The target is a flavodoxin-like domain-containing protein from Halobacillus, and the binder is a 65-residue miniprotein with three helices.

Target sequence: MKTIIIYATKHGSTEKAVQLLKEQLASEVEIVNVKNVRGVDLEEYDHVILGGPIYMGRLHKKILAYVYNHLDTLLQKRVGLFICAGVEDLFVQEEELEEAFPYELYVHAVVKEVFGYEFDFRKLSAFEKMTLRARGIEGSVSKLSPPVIKQFAHTIEG

Starting binder: SREERERILRIARKLARQYWELNGMPMDEDDLEYLDDEDSKEEVNLEDYTPEEILAYFVFLLRNI

Predicted structure:
């Protein structure tokens, strides 16, 4: 069994989440940043996992472009979908997850989850710092969800 | 509604892009990919908003980071 994880990242949270996910998968795993996805042949993989952070209210355009360009192939594969997002309200989490992907792919996916989020406050831009301070946030956050990631891995391989 | 949230987000992204440009903030390819709203035809100008309104849009925009 071969699994490919195609991901976007902004502040490093998604890279950490993807490494945790790889550690839970029994299959042979290839991890590809969507910026380097050219030349990947999806026919080589049994499982396809796609995801990234919600940033500026959206998933990275390159993930969405990849999905639209390969939708017919993805609908023939066992697909898992994820987002990295920090919103605590479960209803909002589910809305963001469902809205992040084309609906046809969302329905097709055998597992779809919110992995949580993580960032180093000191590495944020002045814009991001100012805005987070207005929300009362002045420090780094580490709230990735290893149990959710583990269950996601179990579900896609089961 | 989803349509209303998407409209608010489009406005927020345009304001954020103008704010970055006004303040000389560096913008890499990823920043442009996230901030560019090529489907939006709204005329949004930073000068037409109060500082309080602008901040509220930015808080909504960055509820996820």

The site centres on the target's I54 to H60 loop and the helix carrying F127, M130 and T131. Beside them lie the A85 to V87 loop, acidic E95, E96 and E99, and basic K10, K35 and K61. Every structure and outcome here is computed, with no affinity measurement behind it. Each design mutates the current lead, initially the starting binder, and is compared with it.

Q: Would you keep the Y19→W + F58→N + I65→M variant or drop it?

A: Drop it; predicted binding suffers badly. Binder Y19 and F58 rest on target F127 and M130, while terminal I65 nestles among target Y55, F119, L124 and L132. The variant has no reliable pose. Polar asparagine at 58 looks a poor match for a greasy patch, but the mutations are not separated.

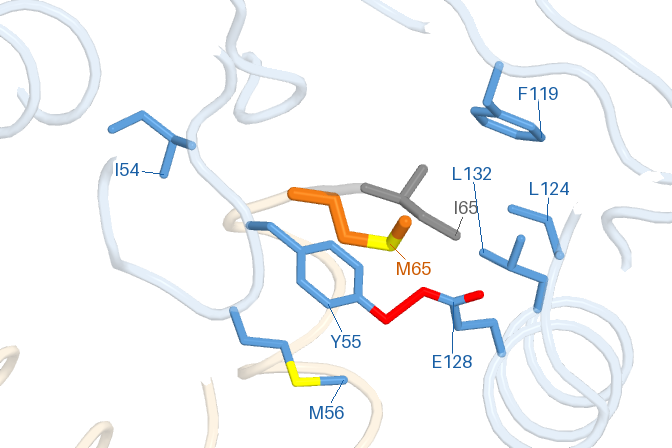
I65→M near target Y55, F119 and L132, with the old side chain gray, the new one orange and target residues blue. These views use one predicted model apiece and draw its polar contacts as dashes; the text goes by what most predictions agree on, which may be fewer bonds.

Q: Any predicted binding penalty from L35→F + L62→E?

A: Yes, a heavy one. Binder L35 touches target M56, and L62, in the third helix, sits among target Y55, M56, F127, E128 and T131. The new complex cannot be placed with confidence. Glutamate would bring a charge into largely nonpolar surroundings beside an acid, a plausible cause, though the bulkier F35 may contribute.

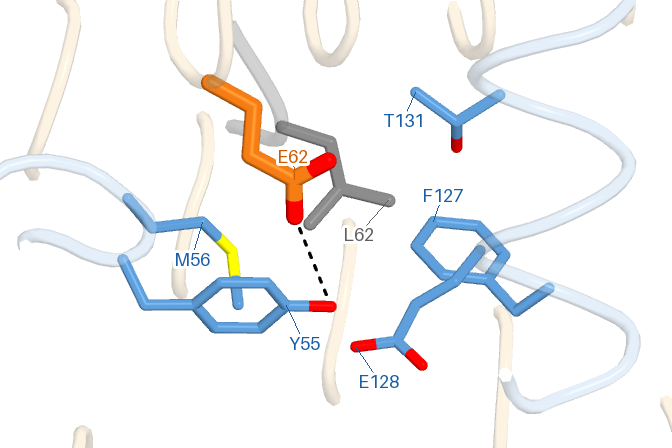
L62→E with target Y55, M56, F127 and E128.

Q: Does the R13→E + Y34→D variant gain or lose affinity for the target?

A: It is predicted to lose a great deal. Binder R13 hydrogen-bonds to the backbone of target M56 and G57, and Y34 lies against target Y55, M56, R58 and H60. No dependable pose emerges. Acids might seem suited to target R58, but these probably cannot replace arginine's hydrogen-bond donors or tyrosine's broad ring.

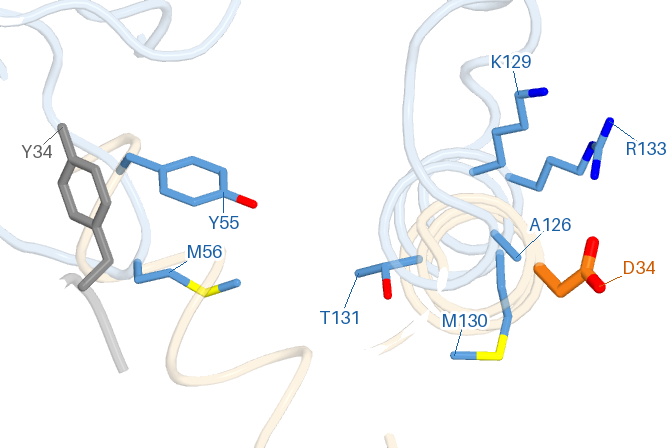
Y34→D, laid onto the earlier design's pose, with target Y55, M56 and M130.

Q: True or false: the R2→Y + F58→L variant binds less tightly than the current lead.

A: False; modelled binding is roughly equal, and the lead stays. Tyrosine at binder position 2 touches target E99 as arginine does. Leucine at 58 keeps target F127 but lets go of M130, while binder V59 picks up target T131. An aromatic ring at 58 seems dispensable when the replacement is nonpolar.

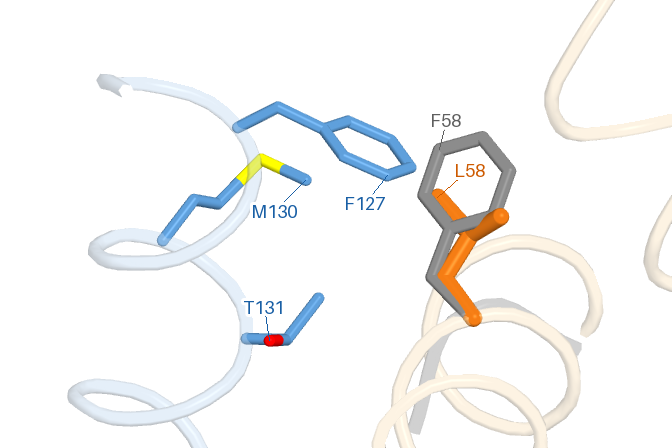
F58→L with target F127, M130 and T131.

Q: Can E33→D + D36→A + N64→D be regarded as beneficial for engaging the target?

A: Yes, the prediction improves, and this becomes the current lead. Binder D33 adds target K61 to its H60 contact, while A36 only grazes target R58 and K61. Near the C-terminus, D64 retains asparagine's hydrogen bonds to the backbone of target G86 and V87, and adds V87 packing and a backbone-to-backbone bond with G86. It also trades a hydrogen bond to target E96 for a nearby like charge. A carboxylate suits backbone NH groups, which may outweigh that repulsion, but the credit belongs to the set.

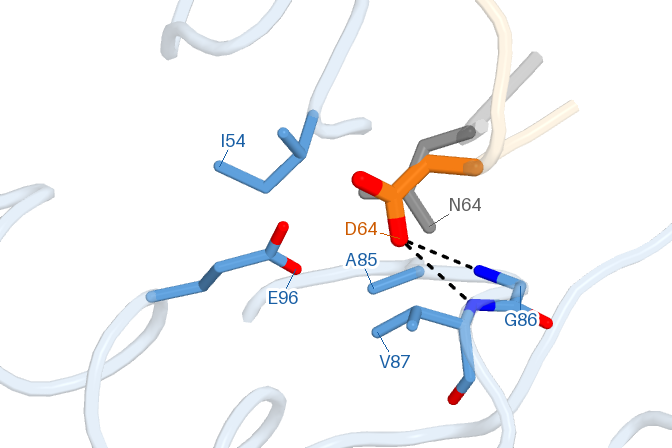
N64→D with target A85, G86, V87 and E96.

Q: Should the W20→M + D39→E variant be kept or dropped?

A: Keep it; predicted binding improves, making it the current lead. In the first helix, binder W20 touches target M56 and F127, whereas methionine touches only F127. Neighbouring binder Y19 regains target M130. Loop position 39 makes no lasting contact either way. Flexible methionine may let its neighbours settle, but the contacts do not clearly explain the gain.

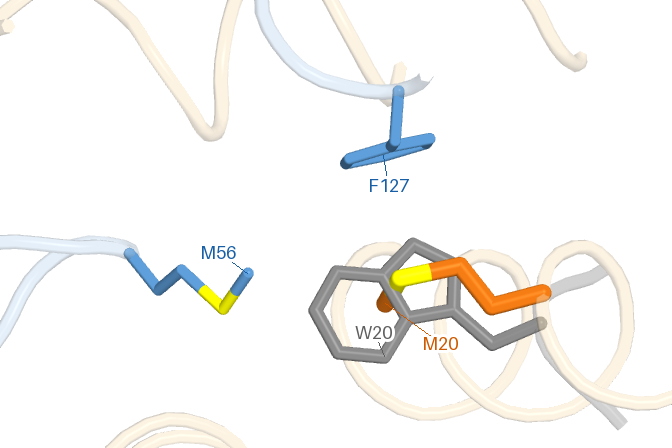
W20→M with target M56 and F127.

Q: Is there a binding penalty from R13→T + A16→L + D64→S?

A: Yes, a large one is predicted. Threonine at 13 loses the hydrogen bond to target M56's backbone and hardly reaches R58. Leucine at 16 adds target M56 to its F127 contact. Serine at 64 bonds to target E96 but gives up V87 packing and the side-chain bond to G86. Weaker anchoring to the two loops, or crowding at 16, could be responsible.

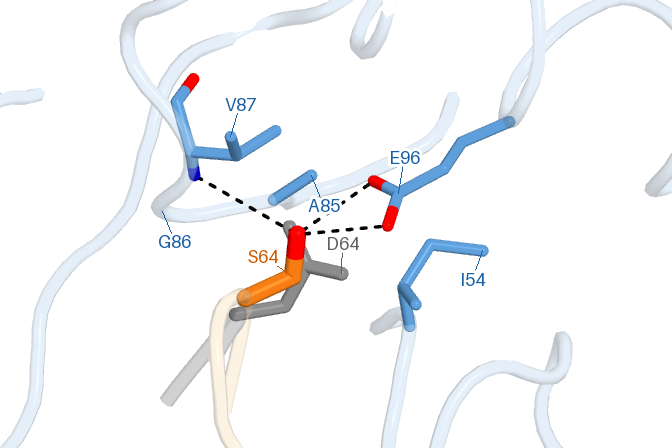
D64→S with target G86, V87 and E96.

Q: Tell me whether the L62→Y + I65→V variant gains or loses affinity.

A: Its computed affinity falls sharply. Binder Y62 keeps all of leucine's partners. The shorter V65 holds target Y55 and L132 and picks up F119, but loses H11 and E128. Those contacts say little about so large a drop; tyrosine may be too big for its space, or valine too small.

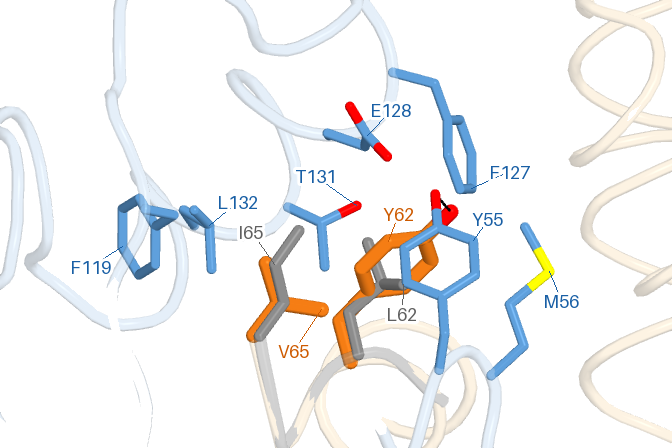
L62→Y + I65→V with target Y55, M56, F127 and L132.

Q: True or false: D33→L + R63→A leaves the binder holding the target less tightly.

A: False; predicted binding is about level, so the lead stands. Binder position 33 switches from target H60 to K62. Alanine at 63 loses the salt bridge to target E96, but binder R5 shifts from target E95 to E96, perhaps compensating. Neither original side chain appears essential here.

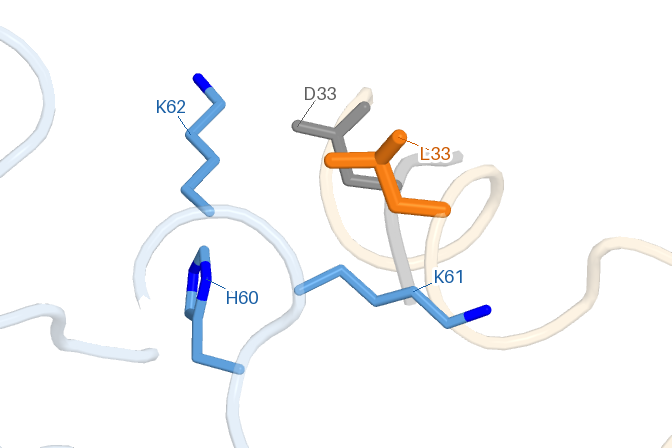
D33→L with target H60, K61 and K62.

Q: Can M25→L + A36→I + D37→H be considered beneficial?

A: No, it is strongly detrimental in the prediction. All three lie in binder loops: M25 covers target A126 and F127, A36 bonds through its backbone to target R58, and D37 has no persistent partner in this lead. The variant's placement is uncertain. Branched side chains might disturb these loops, but no contact shows it.

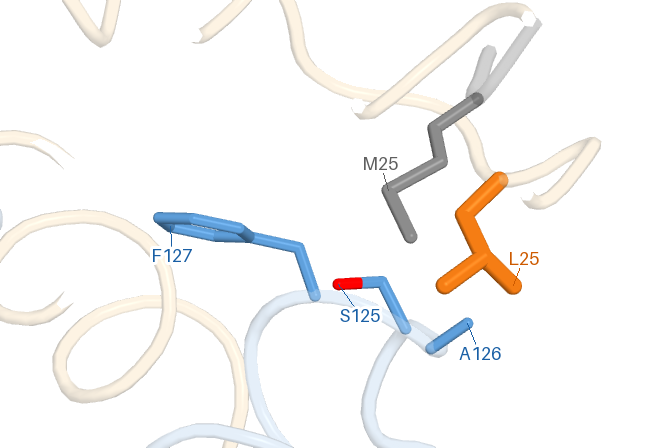
M25→L, laid onto the earlier design's pose, with target S125, A126 and F127.

Q: Would you keep or drop the L55→M + R63→K variant?

A: Keep it; modelled binding improves, and it takes over as the current lead. Binder M55, in the third helix, reaches target M130 as well as the A134 that leucine touches. K63 preserves arginine's contact with target V87 and salt bridge to E96, and binder A36 gains a backbone bond to target K61. Methionine's longer nonpolar reach is an appealing explanation, though it is not tested alone.

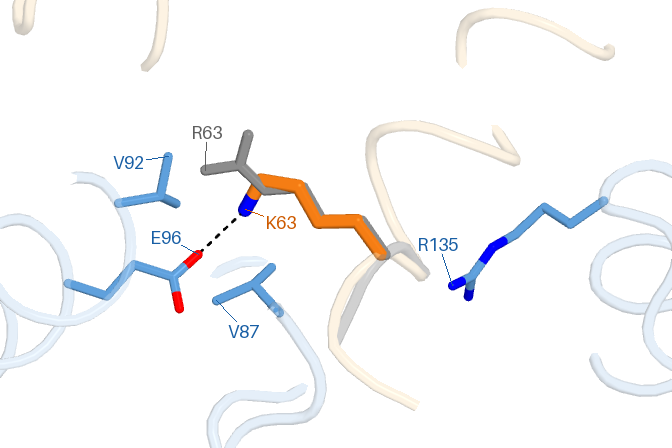
R63→K with target V87, E96 and R135.

Q: Any penalty from M25→I + A36→D + D64→I?

A: Yes, predicted binding is far weaker. Binder I25 keeps target F127 but loses A126, and D36 makes the same backbone bonds as alanine. I64 touches target I54 and V87 but forfeits the hydrogen bonds to G86 and V87, and neighbouring binder K63 loses its salt bridge. Isoleucine's side chain cannot hydrogen-bond, so the tail has probably lost its anchor.

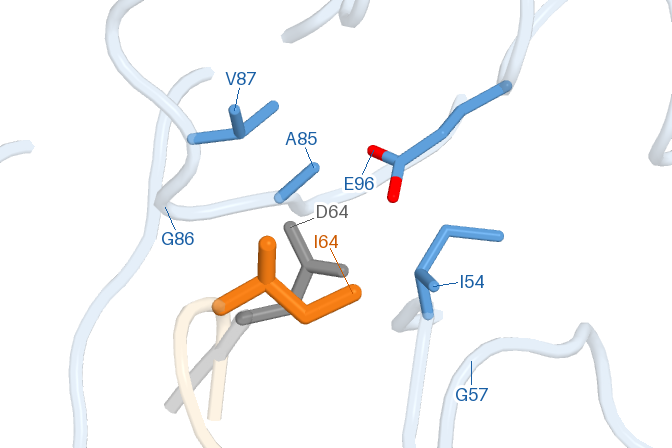
D64→I with target I54, G86, V87 and E96.

Q: Does affinity rise or fall with R5→K + I65→E?

A: It is expected to fall steeply. Binder K5 still forms salt bridges, now with target E96 and E99 instead of E95 and E99. E65 keeps target Y55, loses H11, Y117 and L132, and puts its charge near E128. Lost nonpolar packing plus repulsion at the C-terminus is the likelier cause.

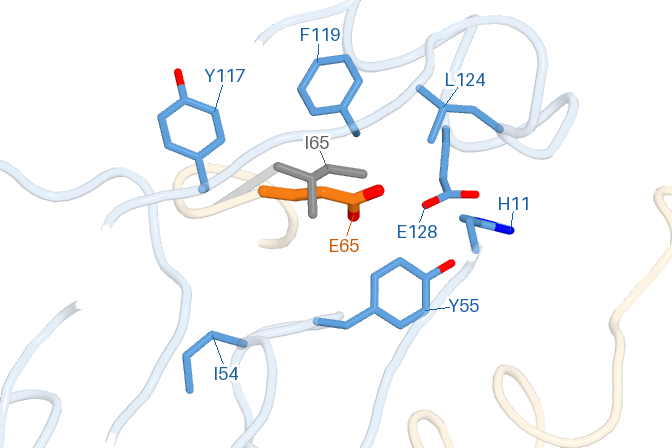
I65→E with target H11, Y55, Y117 and E128.

Q: True or false: the R13→M + F58→Y variant binds less tightly than the current lead.

A: True, and by a wide predicted margin. Binder M13 lies against target M56 and R58 but lacks arginine's bond to the M56 backbone. Y58 keeps target F127 and M130 and adds T131, while binder D30 loses its salt bridge to target K35. Every replacement of R13 so far has removed its hydrogen-bonding group and fared badly, suggesting a role for it, although tyrosine's hydroxyl may also fit poorly.

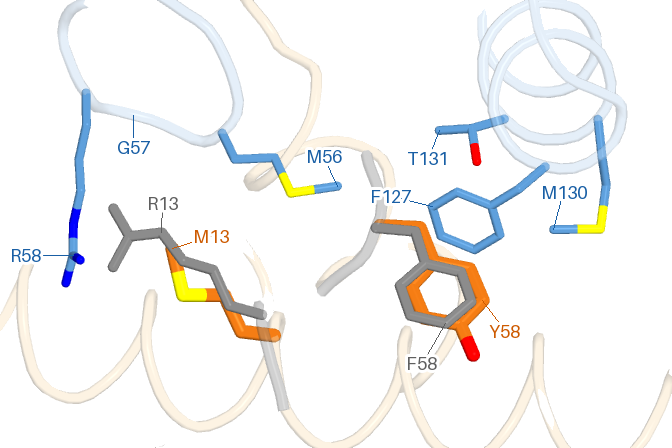
F58→Y + R13→M with target M56, R58, F127 and M130.

Q: Can R2→Y + I65→M be regarded as helpful for engaging the target?

A: No, it is predicted to be inconsequential, and the lead is unchanged. Binder Y2 touches target E99 without the salt bridge. M65 keeps target Y55, Y117 and L132 and exchanges H11 and E128 for F119 and L124. The pocket seems to accept methionine, which points toward Y19→W or F58→N as the trouble in the first design, albeit on a different lead.

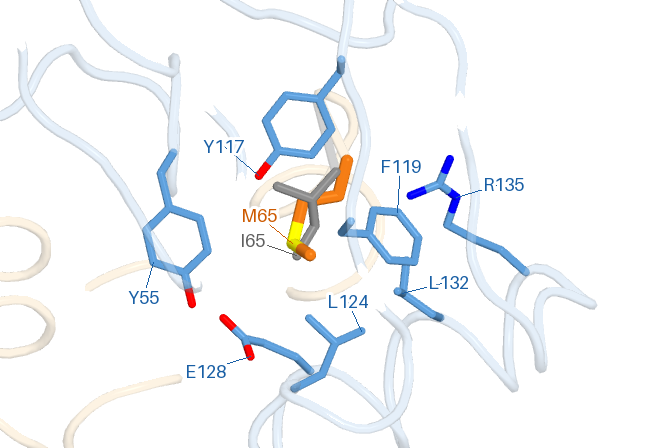
I65→M with target Y55, Y117, F119, L124 and L132.

Q: Is the R5→A + A16→F + M55→T variant one to keep or drop?

A: Drop it; computed binding suffers greatly. Binder A5 abandons the salt bridges to target E95 and E99, and T55 loses target M130 and only brushes A134. F16 adds target M56, but binder M25 and F58 lose target A126 and M130, respectively. As with leucine, bulk at 16 may prise the surfaces apart, though the other losses could suffice.

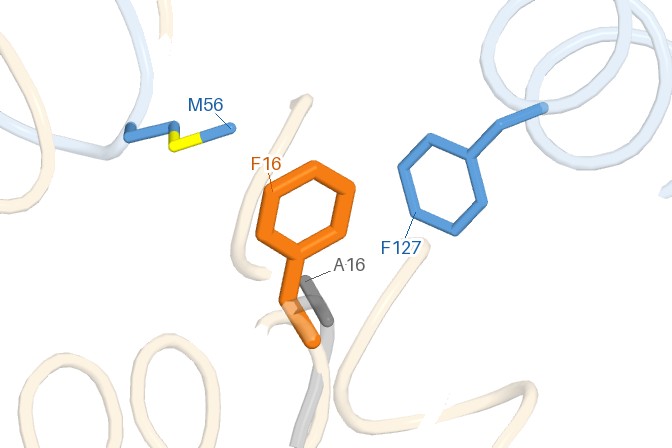
A16→F with target M56 and F127.

Q: Any binding penalty from D30→N + Y34→F?

A: Yes, a clear predicted penalty, though milder than the other losses. In the second helix, binder N30 touches target K10 but loses the salt bridge to K35 and the hydrogen bond to H60. F34 retains all of tyrosine's packing partners. That implicates the missing charge at 30 more than the missing hydroxyl.

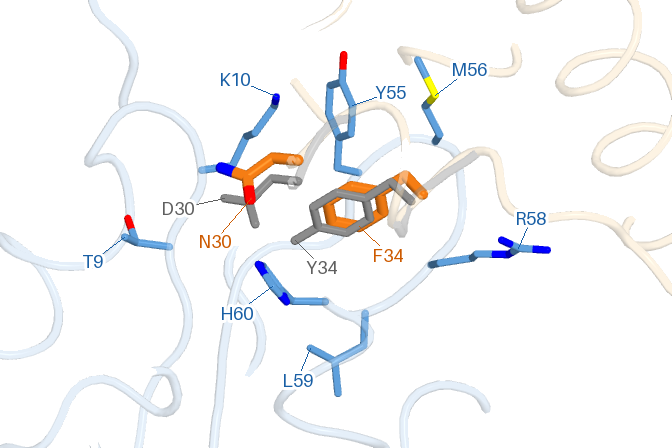
Y34→F + D30→N with target K10, Y55, R58 and H60.

The best design is the L55→M + R63→K variant, which also carries E33→D + D36→A + N64→D and W20→M + D39→E. It has a confidently modelled interface and is predicted to bind far better than the starting binder.

Final binder: SREERERILRIARKLARQYMELNGMPMDEDDLDYLADEESKEEVNLEDYTPEEIMAYFVFLLKDI

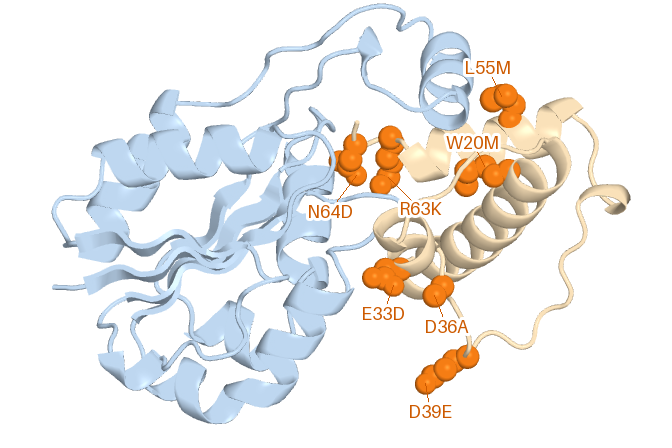
The whole final complex, target pale blue and binder pale orange, with side chains that differ from the start as orange spheres.

Because mutations always come in groups, each position's preference is an inference. The predictions favor a nonpolar core against target Y55, M56, F127 and M130: leucine at binder 62, an aromatic ring at 34, phenylalanine or leucine at 58, methionine at 20, 25 and 55, and small alanine at 16. At binder 65, isoleucine or methionine suits the pocket around target Y55 and L132.

Around that core, they favor binder R13 bonding to the target M56 backbone and D64 bonding to the backbone of target G86 and V87. Acidic binder D30 complements target K35, and basic residues at binder 5 and 63 face the target's E95, E96 and E99 patch. Binder positions 2, 33 and 63 appear the most forgiving.

The predictions argue against acids at binder 13, 34, 62 or 65, polar groups at 58, extra bulk at 16 or 62, and loss of the hydrogen bonding at 13 and 64 or the charge at 30.